# Side-chain changes in a minibinder against dephospho-CoA kinase

The target is dephospho-CoA kinase from *Mycoplasmopsis canis*, the enzyme that completes coenzyme A synthesis. The site is mostly helical, with a few loop residues, and mixes hydrophobic and charged side chains.

Target sequence: MIAIVGKISAGKTTLLNWLANKGHKTLEVDKFVINLYKDASFIEYVKNSLDYDLITNNYVDKEKIKKWIIEDSSNLNLIGSLVEKFLFYHLKNSDYHFVEFPTIFKASEKTLNLFTKIWNVEIDENLRKNYMWKKYGDNSIIKILDSENNYNWGLKDQLHNLKIVNISSLNIDILYENEKYNCNCSIKI

The starting binder, 65 residues with two helices: MTPEEDERELKLIGAQNRKFQKAAKKYMDAVAAGGEGDEVENLRRDARRALDRLKALAFFYFFMI

The predicted pose of the binder on its target:
Amino acid sequence: MIAIVGKISAGKTTLLNWLANKGHKTLEVDKFVINLYKDASFIEYVKNSLDYDLITNNYVDKEKIKKWIIEDSSNLNLIGSLVEKFLFYHLKNSDYHFVEFPTIFKASEKTLNLFTKIWNVEIDENLRKNYMWKKYGDNSIIKILDSENNYNWGLKDQLHNLKIVNISSLNIDILYENEKYNCNCSIKI
Amino acid sequence: MTPEEDERELKLIGAQNRKFQKAAKKYMDAVAAGGEGDEVENLRRDARRALDRLKALAFFYFFMI
Repeated sequence: MIAIVGKISAGKTTLLNWLANKGHKTLEVDKFVINLYKDASFIEYVKNSLDYDLITNNYVDKEKIKKWIIEDSSNLNLIGSLVEKFLFYHLKNSDYHFVEFPTIFKASEKTLNLFTKIWNVEIDENLRKNYMWKKYGDNSIIKILDSENNYNWGLKDQLHNLKIVNISSLNIDILYENEKYNCNCSIKI
Repeated sequence: MTPEEDERELKLIGAQNRKFQKAAKKYMDAVAAGGEGDEVENLRRDARRALDRLKALAFFYFFMI
């Protein structure tokens, strides 16, 4: 599997959709997590794993998670690790080719070992900031949001044993053709 | 997320940012007044904890965990 990463509004989902239209099996991790919060097995796992009640009716309640994070910021890591356990089994038992996974830098070694490389999506920085401003508004909150997504993917050669390849409109055609002939999936030309 | 959910999230992040700014100001004012020792160190830790909460909350909102 190849992980697709990049800054806020860099075009990760656009690239993922383009790859899906080429016939590749794709996943957006954030959409997986939205559905996971309604999943009965995950709800039971959260109840049995944590001393704090995060459940409302039949779903993991984001309002309770936010209150819990405000009490102690390390609680973000606790819920994140429970989510990763279910994500790991889903990825391991599925034949995804490309996975939009911007938080992969926080993933465990077991999850990282499911991947072969990382594609960092880049666009013009001024254009990226303009898209981000349109979505979230122009204020100090934008700077906070952008800093939390700033793993500096473009300045790194690798994460763990995974090579990081920087992708833009300038090189996507060459990189895709090289990957298409070297991947473990069925590719339709 | 709905537009209403996004607005609620940004308000919560904004409120936590104000708490951080207040804690940071208390620390900086104590340093400027020549304060030293455990009291100033506690103010620094309070400002750091408020910053960590703000960052964690922003991360949770952005990644939709």

All structures and binding effects here are predicted by computation rather than measured in a laboratory.

## Step 1: E9Q

Glu9, on the binder's first helix, forms a salt bridge with target Lys66 but lies near the target's negative Glu63. What happens if E9Q removes its charge?

The variant ranks worse and is dropped. Gln9 still touches Lys66, without the salt bridge, so the lost attraction probably outweighs any relief from repulsion.

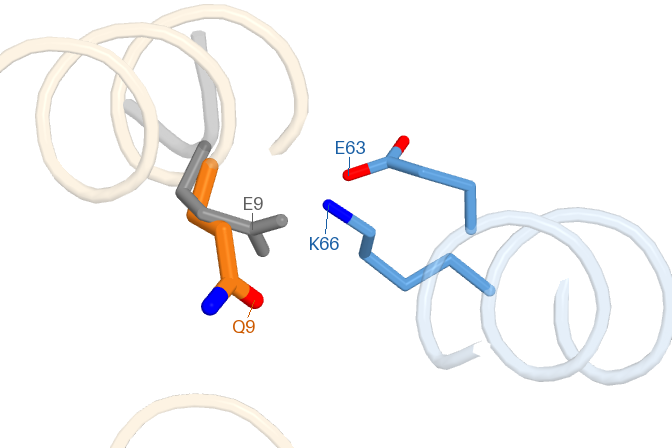
E9Q, with the old side chain gray, the new one orange, and target Glu63 and Lys66 blue. These views use one predicted model apiece and draw its polar contacts as dashes; some don't hold up in repeat predictions, and the text doesn't count them.

## Step 2: F60Q

On the binder's second helix, Phe60 nestles among target Lys62, Ile65, Lys66, Ile69 and Leu76. How does the polar replacement F60Q fare?

It ranks far worse. No reliable pose emerges, but glutamine is presumably a poor match for these hydrophobic side chains and lysine stems.

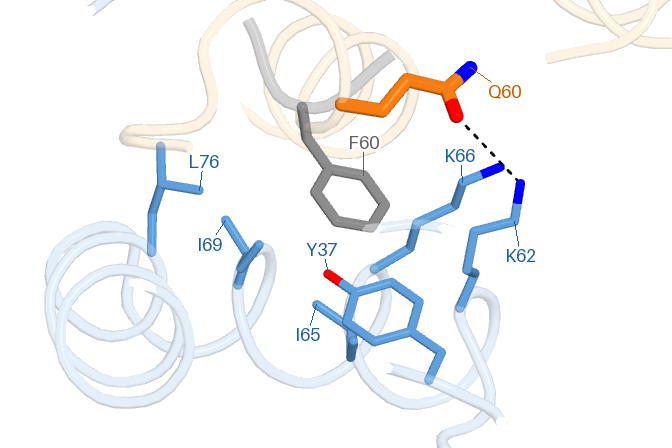
F60Q with target Tyr37, Lys62, Ile65, Lys66, Ile69 and Leu76.

## Step 3: F60W

What if F60W offers that same pocket a larger aromatic group?

This is a far poorer predicted binder, and its placement is uncertain. Tryptophan may be too bulky for the space. Phe60 stays.

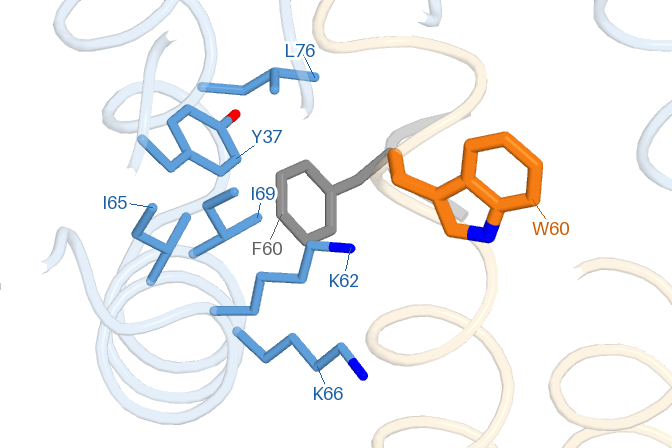
F60W among target Tyr37, Lys62, Ile65, Lys66, Ile69 and Leu76.

## Step 4: A56Y

A turn away, binder Ala56 rests against target Ser73 and Leu76. What does a large ring do here, in A56Y?

The design ranks far worse. With no dependable pose to inspect, we can only infer that tyrosine crowds a spot where the helix runs close to the target.

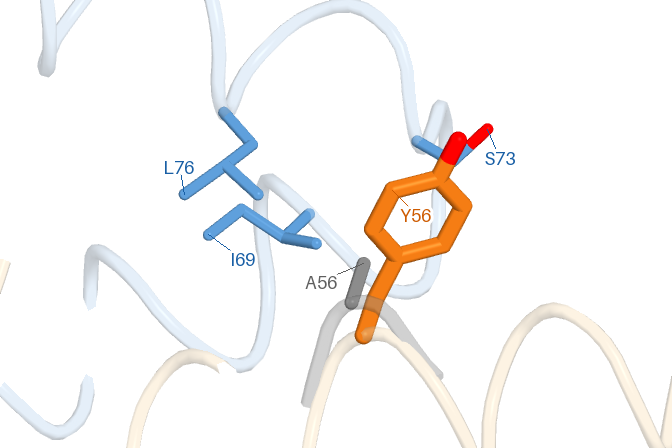
A56Y beside target Ile69, Ser73 and Leu76.

## Step 5: L57F

Next along the binder, Leu57 leans on target Lys66. How does L57F, still hydrophobic but differently shaped, compare?

It ranks far worse, and the binder cannot be placed with confidence. The rigid ring may not fit where leucine does.

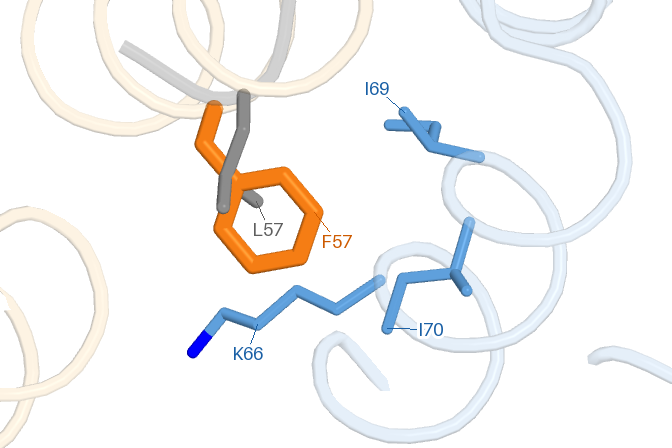
L57F near target Lys66, Ile69 and Ile70.

## Step 6: F63N

Late in the binder's second helix, Phe63 meets target Pro102, Thr103 and Asn149. What follows when F63N trades its ring for an amide?

The ranking is about the same, so Phe63 stays. Asn63 keeps Thr103, loses Pro102 and hydrogen-bonds to Asn149, perhaps offsetting the lost packing. The backbone hydrogen bond to target Tyr37 passes from binder Ile65 to Met64.

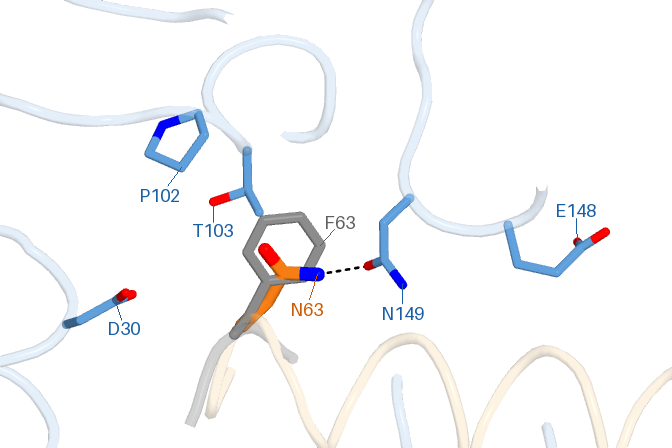
F63N with target Asp30, Pro102, Thr103, Glu148 and Asn149.

## Step 7: R53Y

Binder Arg53, earlier in that helix, lies against target Ile70 and hydrogen-bonds to its backbone. What does R53Y do?

It makes a far poorer predicted binder, with no trustworthy pose. A broad, stiff ring may be hard to accommodate where arginine can bend. The start remains the working design.

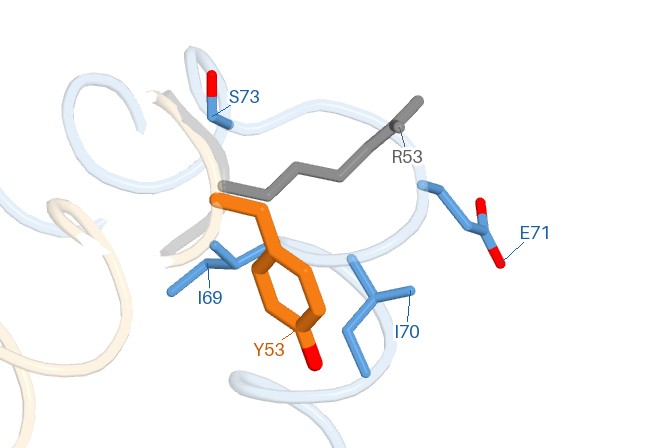
R53Y near target Ile69, Ile70, Glu71 and Ser73.

## Step 8: F63H

Return to binder Phe63, against target Pro102, Thr103 and Asn149. What about a polar ring, F63H?

This ranks better and becomes the working design. His63 retains Pro102 and Thr103 while hydrogen-bonding to Asn149, apparently combining phenylalanine's packing with asparagine's polarity. Binder Met64 again takes over the bond to target Tyr37, and binder Ile65 now reaches target Val33 and Val83.

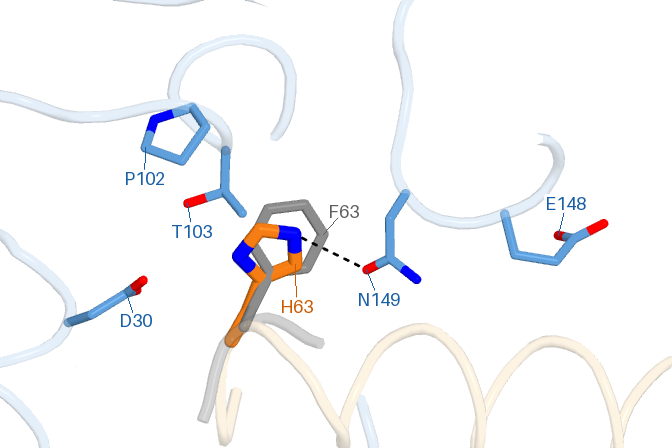
F63H with target Asp30, Pro102, Thr103, Glu148 and Asn149.

## Step 9: I65S

The binder's terminal Ile65 sits in a loop, touching those valines. How does I65S, small and polar, compare?

It is a better predicted binder and is carried forward. Ser65 only grazes target Ile34 and Lys62, but binder His63 gains packing and a hydrogen bond with target Asp30, and binder Met64 meets target Ile79. A smaller end residue may let its neighbors settle. Some contacts go: binder Arg53 loses its hydrogen bond, and binder Phe59 and Phe60 leave target Phe105 and Leu76, respectively.

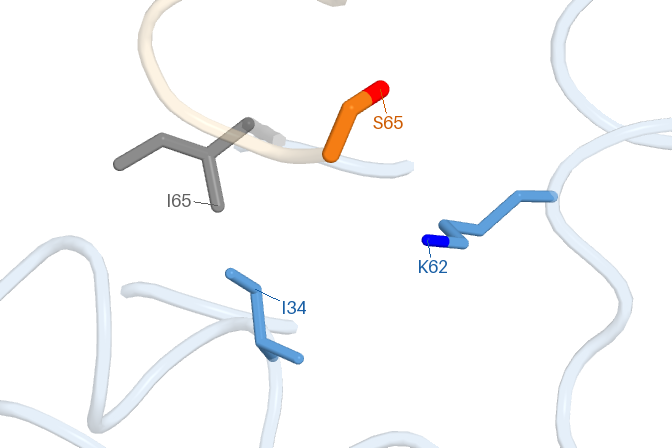
I65S near target Ile34 and Lys62, with the old binder overlaid on the new pose.

## Step 10: F60Y

Binder Phe60 still contacts target Lys62, Ile65, Lys66 and Ile69. What does the added hydroxyl of F60Y bring?

The variant ranks worse. Tyr60 keeps those contacts and hydrogen-bonds to the Lys62 backbone, while binder His63 loses target Asp30. Burying the hydroxyl may cost more than its bond repays.

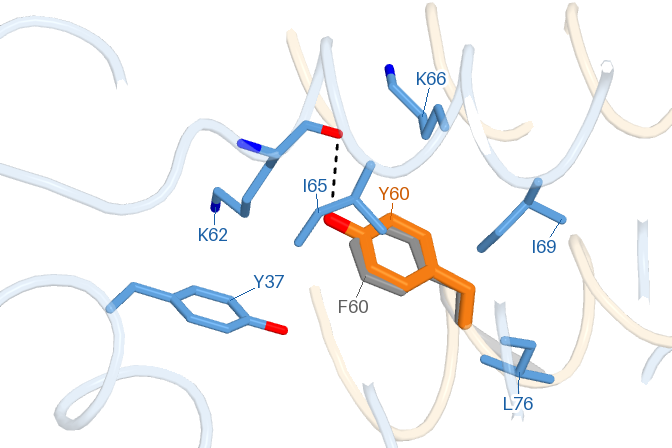
F60Y with target Tyr37, Lys62, Ile65, Lys66, Ile69 and Leu76.

## Step 11: R53I

Binder Arg53 now simply rests on target Ile70. What if R53I puts a branched hydrocarbon there?

The result ranks better, and R53I joins the working design. Ile53 keeps the Ile70 contact, which plausibly suits a compact hydrophobe more than arginine or tyrosine. Elsewhere, binder Arg8 forms a salt bridge with target Glu63, and binder Arg49 hydrogen-bonds to the backbone of target Glu71. Binder Ile13 loses target Ile141, and binder His63 its bond to target Asn149.

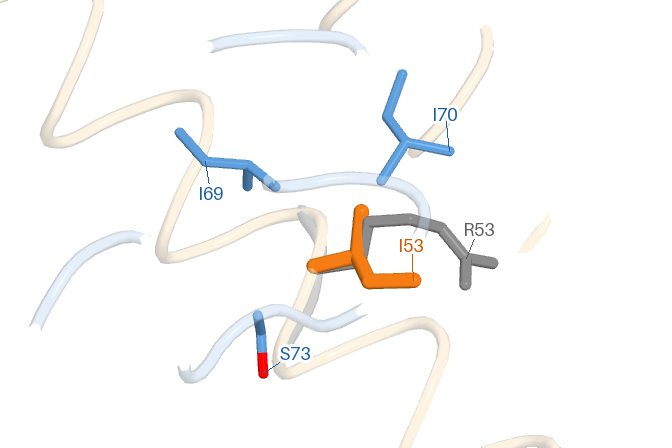
R53I beside target Ile69, Ile70 and Ser73.

## Step 12: F62L

Phe62, on the binder's second helix, touches Ile8 in a target loop. Does removing its ring with F62L matter?

The ranking hardly moves, and the change is not kept. Leu62 contacts target Ile8 and Leu145, suggesting that either hydrophobe serves.

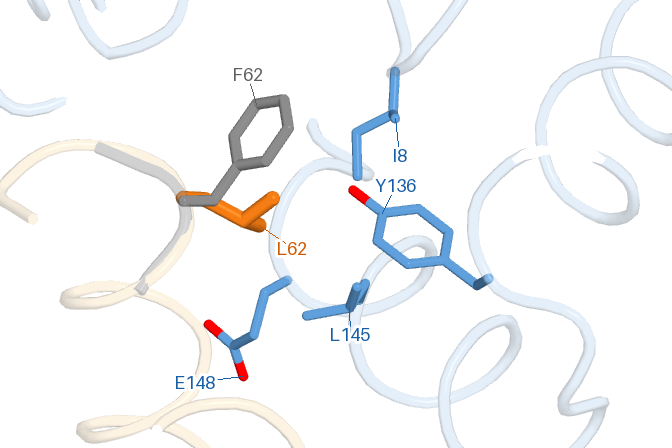
F62L with target Ile8, Tyr136, Leu145 and Glu148.

## Step 13: F60Y

With Ile53 in the binder, Phe60 again touches target Leu76 along with the rest of its pocket. How does F60Y fare in this setting?

Again it is a poorer predicted binder. Tyr60 preserves the packing and bonds to the backbone of target Lys62. Nothing is lost elsewhere this time, which points toward the hydroxyl itself as the cost.

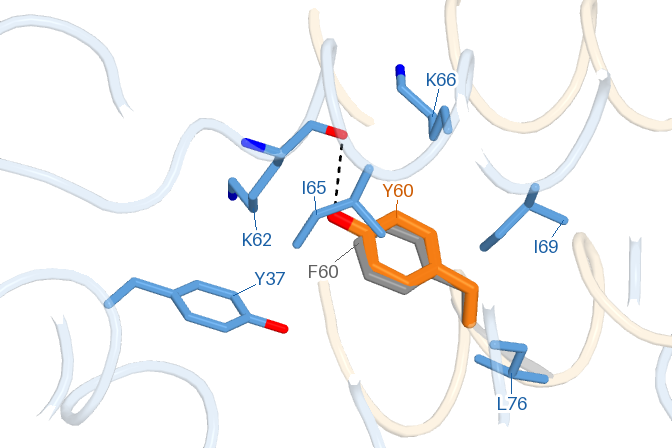
F60Y among target Tyr37, Lys62, Ile65, Lys66, Ile69 and Leu76.

## Step 14: N17S

Asn17, on the binder's first helix, contacts target Ile144. What comes of shortening it with N17S?

The two designs rank about level, so Asn17 stays. Ser17 has no lasting contact with the target, suggesting that the original one contributes little.

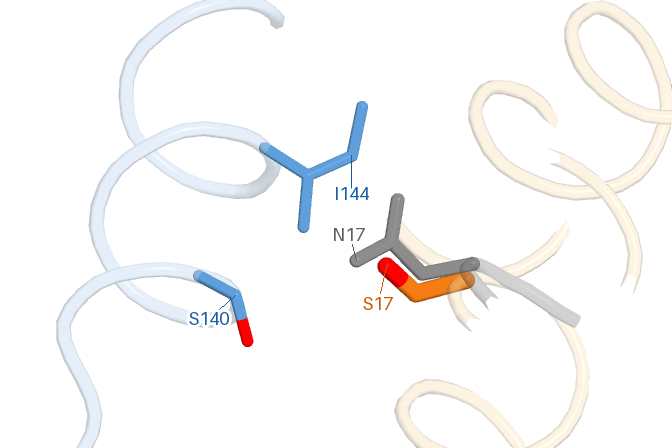
N17S near target Ser140 and Ile144.

## Step 15: A56I

Binder Ala56 still faces target Ser73 and Leu76. What about A56I, a more modest enlargement than tyrosine?

It ranks worse. Ile56 keeps Ser73 but trades Leu76 for target Ile69 and Ile70, while binder Glu9 and Leu12 lose their packing against target Lys66. The extra bulk probably shifts the binder.

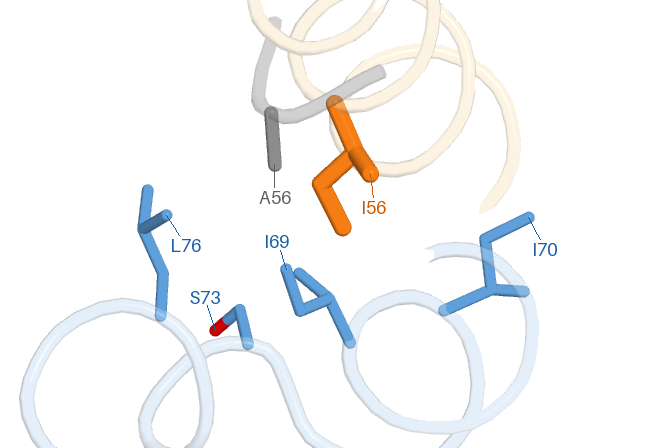
A56I with target Ile69, Ile70, Ser73 and Leu76.

## Step 16: A24K

Ala24, on the binder's first helix, makes no consistent target contact. What does a positive charge do there, in A24K?

The ranking is essentially unchanged, and Ala24 stays. Lys24 finds no steady partner either, which likely explains the result, although binder Lys55 picks up target Glu148.

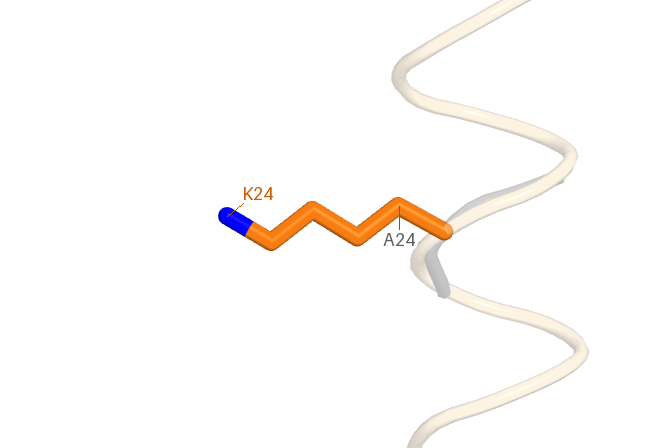
A24K, with no target residue near enough to draw.

## What the target wants from a binder

The best design carries R53I/F63H/I65S, ranks far better than the start, and has a confidently predicted interface.

Its sequence: MTPEEDERELKLIGAQNRKFQKAAKKYMDAVAAGGEGDEVENLRRDARRALDILKALAFFYFHMS

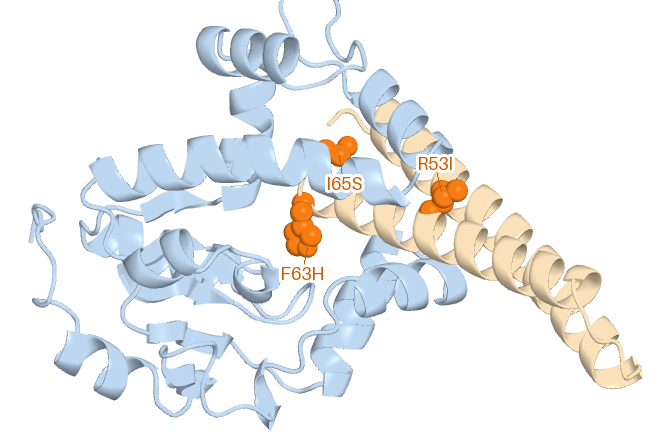
The final complex, with the target pale blue, the binder pale orange and the side chains of R53I/F63H/I65S as orange spheres.

The predictions favor an interface carried mainly by the binder's second helix, closely fitted to the target from Lys62 to Leu76. On the binder, that means phenylalanine at 60, small alanine at 56, leucine at 57 and a compact hydrophobe such as isoleucine at 53.

Around this core, they favor a negative charge at binder position 9 for target Lys66, and a small polar residue at 65. At 63 they favor histidine, which in the final model lies against target Pro102 and Thr103 and hydrogen-bonds to target Asp30 and Glu148. Binder positions 17, 24 and 62 tolerate the replacements tried.

The changes to avoid, by these predictions, are aromatic rings at 53 or 57, added bulk at 56, loss of the charge at 9, and a larger or more polar side chain at 60, even one that adds a hydrogen bond.